The target was the manganese transport regulator from Lactobacillales.

Target sequence: MTPNKEDYIKTIYKLGGKDEFVTNKAINQMLDLSAASTTEMLNKLVHDGTVEYIRYKGAKLTQKGIKVAERLIRSHKIWEVFLVNSLGFSGESVHDQAEILEHASSVEMTERLAEFLGNPTHCPHGEEIPPYSE

Starting minibinder sequence: NVLAGMTPAQIDRQIRILDDLEGLFEDFRDEQRRRYERRKRRAAAGLPPLPEDEDDVGMTEAEVDRENLIAIALLQAAKDIAIEMLRKLRQ

Predicted structure:
Amino acid sequence: MTPNKEDYIKTIYKLGGKDEFVTNKAINQMLDLSAASTTEMLNKLVHDGTVEYIRYKGAKLTQKGIKVAERLIRSHKIWEVFLVNSLGFSGESVHDQAEILEHASSVEMTERLAEFLGNPTHCPHGEEIPPYSE
Amino acid sequence: NVLAGMTPAQIDRQIRILDDLEGLFEDFRDEQRRRYERRKRRAAAGLPPLPEDEDDVGMTEAEVDRENLIAIALLQAAKDIAIEMLRKLRQ
């Protein structure tokens, strides 16, 4: 399966791209992709306004890109809470399911699920859930 | 367990919220299918996709639809648990 725009934005975020430029090599290695594929996608993300690119430094997330990344991470962690607390899944078994479900969830759907759960602030693993921001 | 310790009235409210959530996921799924069919018709006519239908997703339309069905099934399972708990409390 070819990584989509969301997978790249999350990868850049995980590599520190919120605060610093992340090299094309680091992105290629994390996604196991060619330099050509990475360059093509980064051009699309620059056009979308989610990434700032500087030749020889790489990619950094814009404020729009940070918002996208944090919304995806939020959706992922909200689904983990649901799977554990509402359905009784073990915390070890929920990561793969939540990874899939984050792509199936709009912002509205995620926020309604969060309200159902009592607006949790931490995932089942004790990690902070990014707050929703418009 | 989110439902543990709730009154029957509180459980009933949770069931209604889960119904509403299920509806939102069904509406989203219907919108995704409508966009897919529109893209398919335009491609057959030699037309570019509409801007709002452009989605550079690495997943196929069938895969996205399947993931939404999984989400709906999970919401239904949570609802079934709540209904069974309510039934037991009323016995």

All structures and effects on binding described here are computed predictions that have not been tested in the laboratory.

## Design 1: A71L

A71L, in the binder's third helix, was expected to hurt binding, so the starting design remained the current lead. Alanine rested against target W79, and leucine kept that contact while reaching target L101. Elsewhere, binder L21 traded target F116 for M109. The larger side chain may have shifted how the helices sat, offsetting its extra reach.

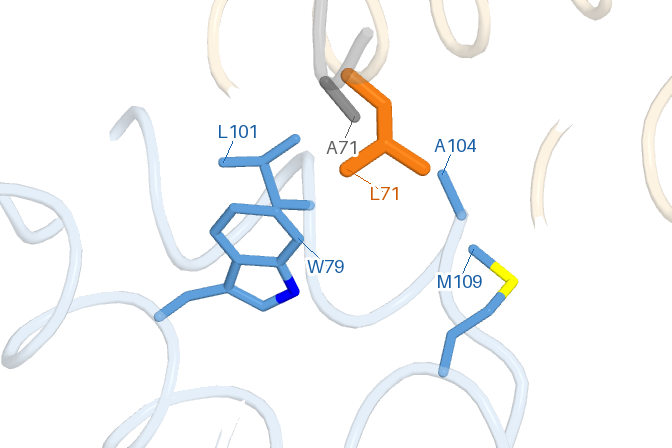
A71L near target W79, L101 and M109, with the old side chain in gray, the new one in orange and target residues in blue. Each close-up shows one of several predicted models, with close polar atoms joined by dashes; the text goes by what most predictions agree on, which may be fewer bonds.

## Design 2: L24Y

In the first helix, L24Y was predicted to hurt. Leucine had lain against target E108 and R112, whose charged side chains also offer nonpolar stems. The tyrosine design could not be placed reliably on the target, so a poor fit for the ring was only a possible explanation.

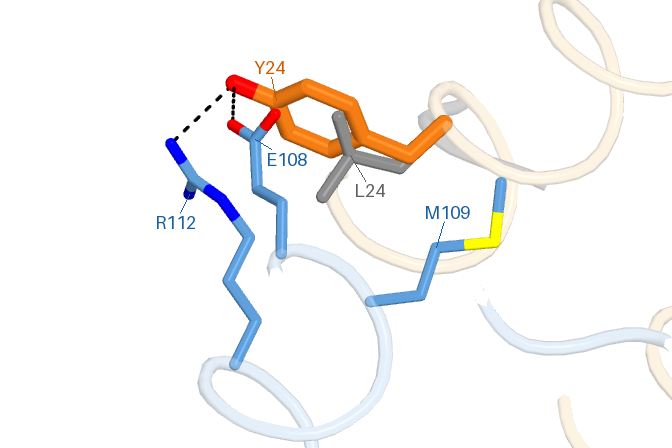
L24Y beside target E108, M109 and R112.

## Design 3: D12A

D12A was expected to help, and this design became the current lead. Neither residue at this first-helix position made a consistent contact with the target, although binder L24 gained one with target M109. Alanine favors a helix more than aspartate does, so the benefit may have come from steadying the binder itself.

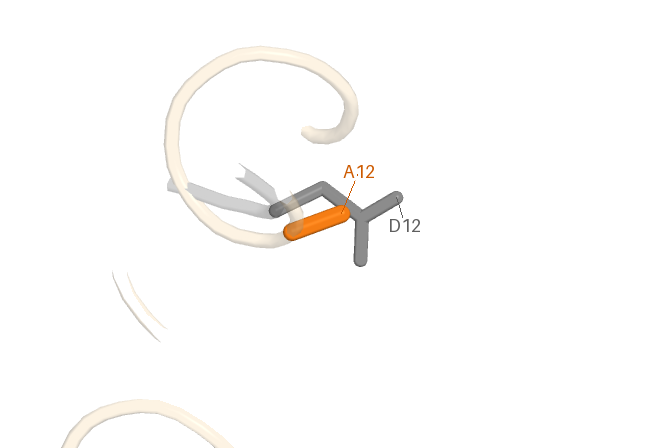
D12A, with no target residue near enough to be shown.

## Design 4: L24A

The prediction for L24A was that it would hurt. In the current lead, leucine fitted against target E108 and M109, whereas alanine only grazed M109 and R112. Together with the tyrosine result, this suggested a site suited to a medium-sized hydrophobic side chain.

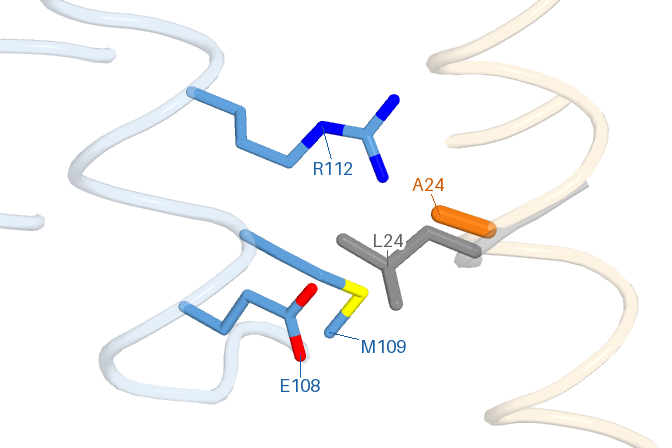
L24A with target E108, M109 and R112.

## Design 5: L74R

L74R, in the third helix, was expected to hurt greatly. Leucine had nestled among target L83, L87 and L101, and the arginine design gave no dependable bound arrangement. Burying a charge among leucines means stripping away its water without supplying a polar partner, a likely source of the penalty.

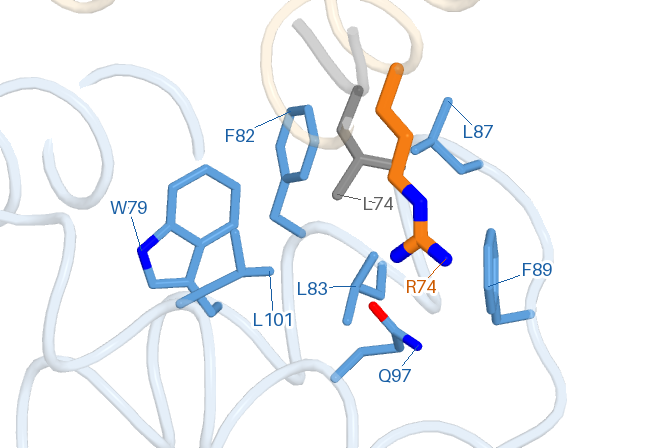
L74R laid onto the earlier design's pose, near target L83, L87 and L101.

## Design 6: F28W

F28W was predicted to make little difference and was not kept. At this first-helix position, phenylalanine and tryptophan both leaned on target M109. The larger ring found no new partner.

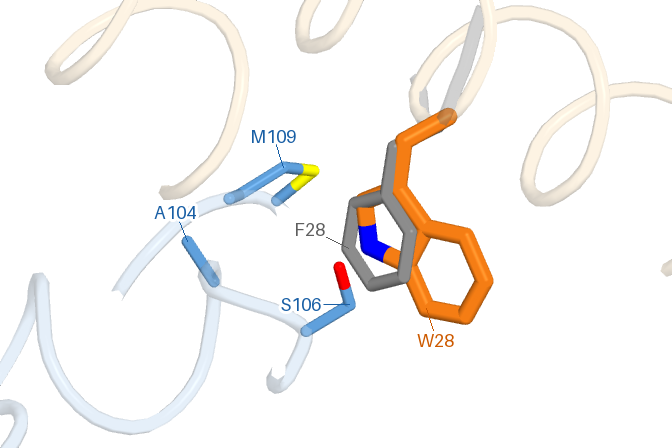
F28W near target A104, S106 and M109.

## Design 7: E67Y

In the third helix, E67Y was expected neither to help nor to hurt, leaving the current lead in place. Tyrosine met target I100 just as glutamate had, and binder F28 picked up target S106. An aromatic ring apparently offered no net advantage over glutamate here.

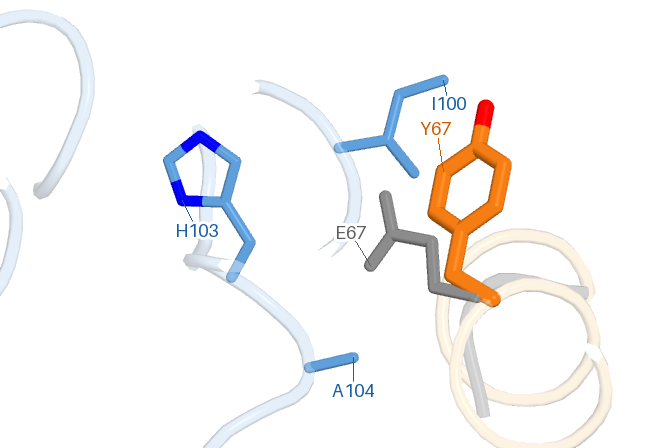
E67Y beside target I100, H103 and A104.

## Design 8: E67P

E67P was predicted to help, making D12A+E67P the current lead. Proline touched the same target residue, I100, so the contacts did not explain the gain. Proline often disrupts helices but can be accommodated near their beginnings, and its rigid ring may have favored a useful local backbone shape.

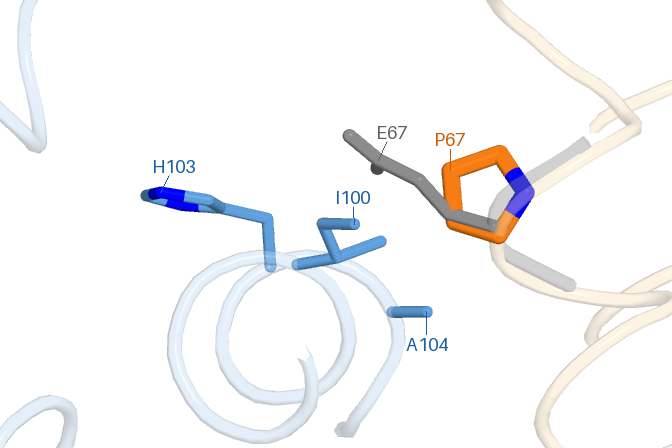
E67P with target I100, H103 and A104.

## Design 9: L18F

The first-helix change L18F was expected to hurt severely. Leucine had pressed against target F116, but with phenylalanine the binder's placement became uncertain. Both side chains are hydrophobic, which pointed to shape: a broad, flat ring may not have fitted where the branched leucine did.

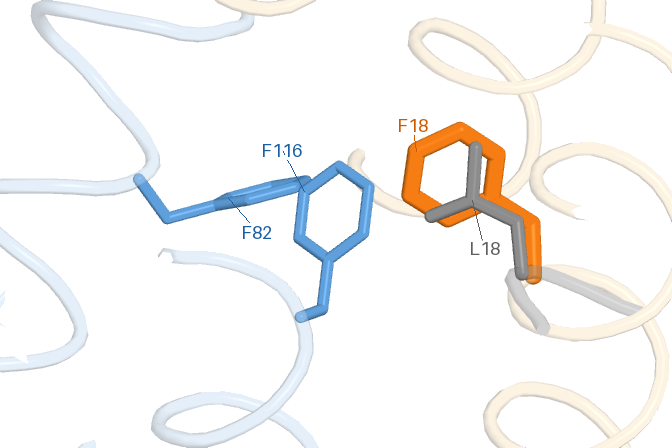
L18F near target F82 and F116.

## Design 10: Q14M

Q14M, one helical turn earlier, was also predicted to hurt greatly. Methionine preserved glutamine's contact with target F116, yet binder L21 lost F116 and binder L75 lost target F82. Glutamine's amide can donate a hydrogen bond and methionine's side chain cannot, which might have mattered for positioning, although the current lead showed no such bond.

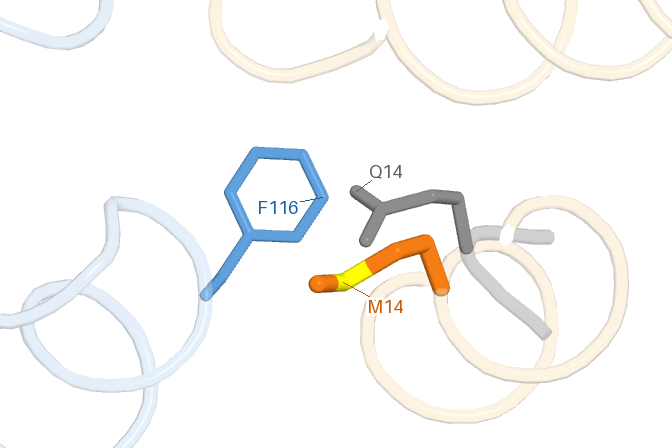
Q14M beside target F116.

## Design 11: F28I

With F28I, expected binding stayed about the same, and the change was set aside. Phenylalanine in the current lead reached target A104, S106 and M109, while isoleucine retained only M109. Binder R13 and D20 formed salt bridges with target E115 and R112, respectively, and binder Q14 hydrogen-bonded to the backbone of target F116. Meanwhile, binder L21 lost target F116 and binder L24 lost target R112, so gains and losses may have balanced.

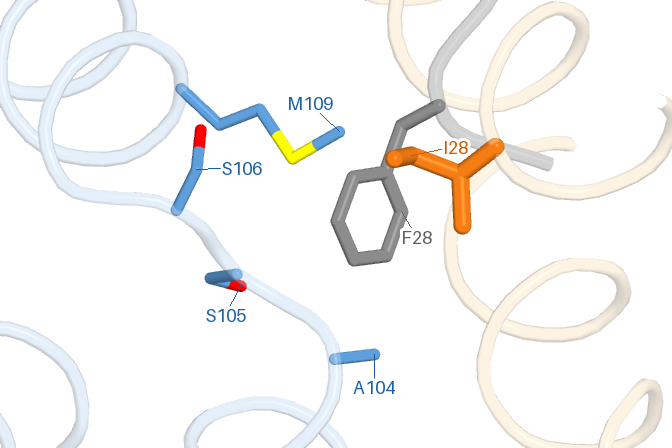
F28I near target A104, S105, S106 and M109.

## Design 12: L75I

L75I was predicted to be roughly neutral and was not carried forward. This third-helix leucine sat against target F82, which isoleucine only brushed. The site appeared to tolerate looser contact from a similarly sized hydrophobic residue.

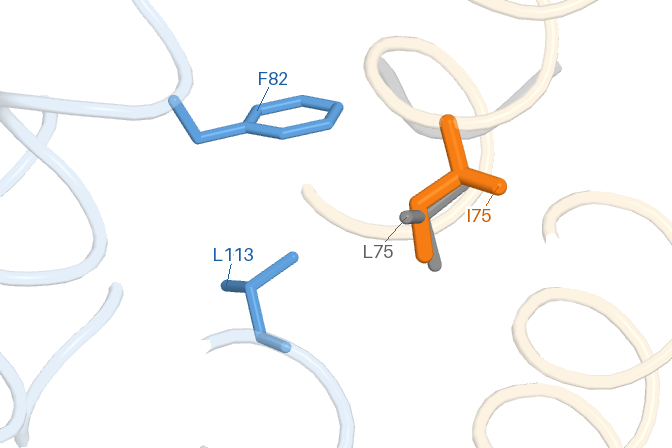
L75I with target F82 and L113.

## Design 13: F28A

F28A was expected to help, and the current lead became D12A+F28A+E67P. Alanine gave up the ring's contacts with target A104 and S106 and scarcely reached M109. Along the first helix, binder R13 gained a salt bridge to target E115, binder I17 also met E115, and binder Q14 hydrogen-bonded to the backbone of target F116. Binder L21, L24 and D55 lost contact with target F116, R112 and K5, respectively.

The same R13 and Q14 interactions had appeared with the neutral F28I, so they could not alone explain the result. Alanine's small size or preference for helices may have let the first helix settle more comfortably.

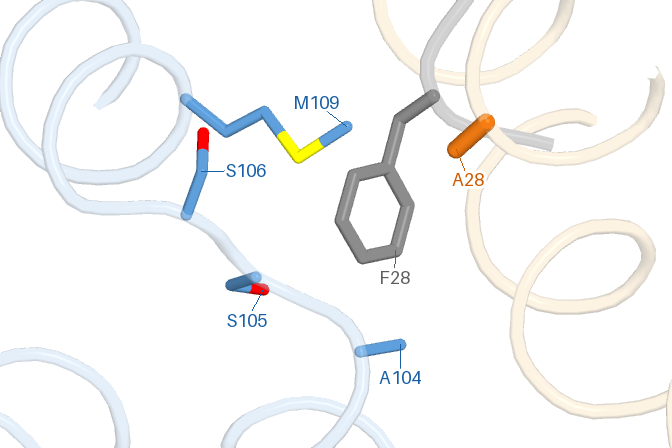
F28A beside target A104, S105, S106 and M109.

## Design 14: P67M

Relative to the current lead, P67M was predicted to hurt. Methionine kept proline's contact with target I100 and added H103. Binder I17 and F25 gained target R112 and A104, respectively, but binder I70 lost target L101. As with glutamate and tyrosine, a longer side chain seemed less useful here than proline's compact, constrained shape.

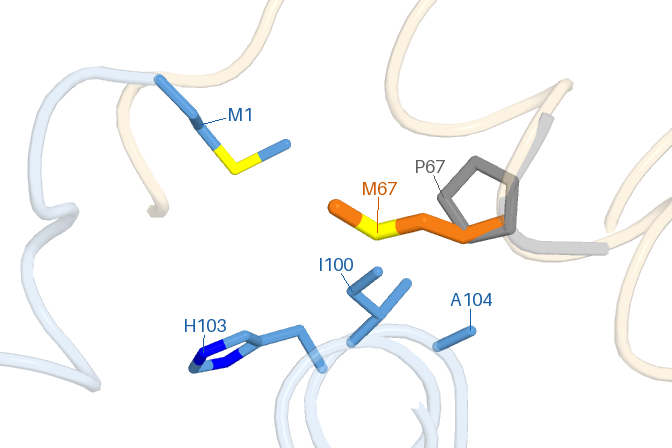
P67M near target I100, H103 and A104.

## Design 15: I81L

No appreciable effect was expected from I81L, so isoleucine stayed. Both side chains at this third-helix position only skimmed target S86 and L87, consistent with an edge site where the branching pattern mattered little.

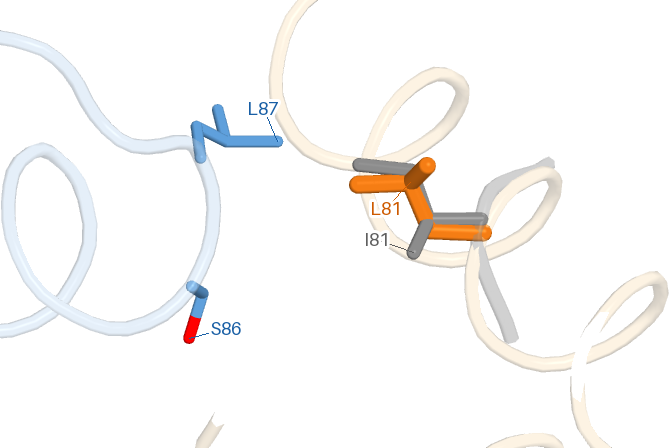
I81L beside target S86 and L87.

## Design 16: L74P

L74P was expected to hurt and was not kept. Leucine's close fit against target L83 and L87 gave way to glancing contacts with F82, L83 and L87. Binder F25 gained target A104 and S105, and binder D55 formed a salt bridge with target K5, without making up the difference. Proline probably underfilled the hydrophobic patch and, lacking a backbone NH, may have disturbed the middle of the helix.

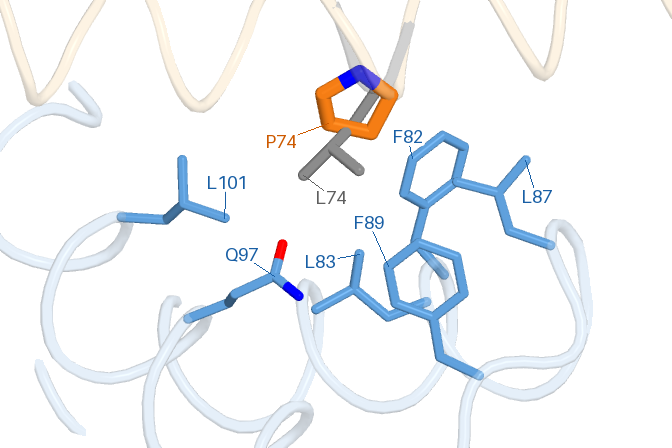
L74P among target F82, L83, L87 and L101.

## The final design and the target's preferences

The best design overall was design 13, D12A+F28A+E67P, which was predicted to bind far better than the starting design.

Final sequence: NVLAGMTPAQIARQIRILDDLEGLFEDARDEQRRRYERRKRRAAAGLPPLPEDEDDVGMTEAEVDRPNLIAIALLQAAKDIAIEMLRKLRQ

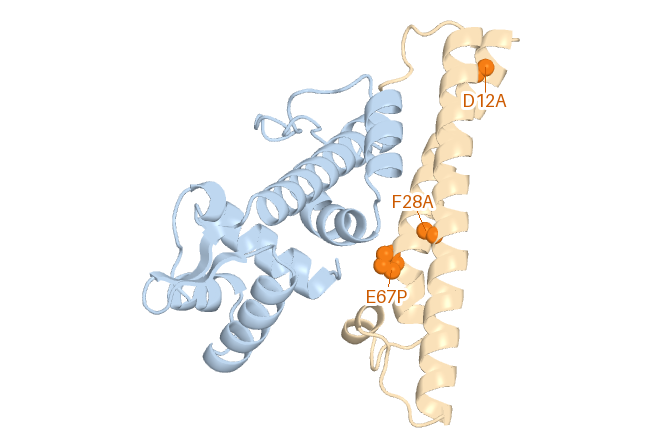
The whole final complex, with the target in pale blue, the binder in pale orange and the side chains changed by D12A+F28A+E67P as orange spheres.

The confidently modeled interface rested mainly on hydrophobic residues of the binder's first and third helices. In the first, I17 and L18 met target F116, while binder L21, L24 and F25 gathered around target M109. In the third, A71, L75 and A78 covered target W79 and F82, binder I70 met target L101, and binder L74 lay against target L83 and L87. Salt bridges joined binder R13 and D20 to target E115 and R112, and hydrogen bonds joined binder Q14 to the target F116 backbone and binder D55 to target T2.

Among the residues tried, the predictions favored leucine at binder positions 18, 24 and 74, glutamine at 14, proline at 67, and alanine at 12, 28 and 71. They tolerated swaps between leucine and isoleucine at 75 and 81. They argued against aromatic rings at 18 and 24, trimming 24 to alanine, extra bulk at 71, methionine at 14 or 67, and arginine or proline at 74. Overall, they favored side chains sized to the target's hydrophobic surface over ones that simply reached more of it.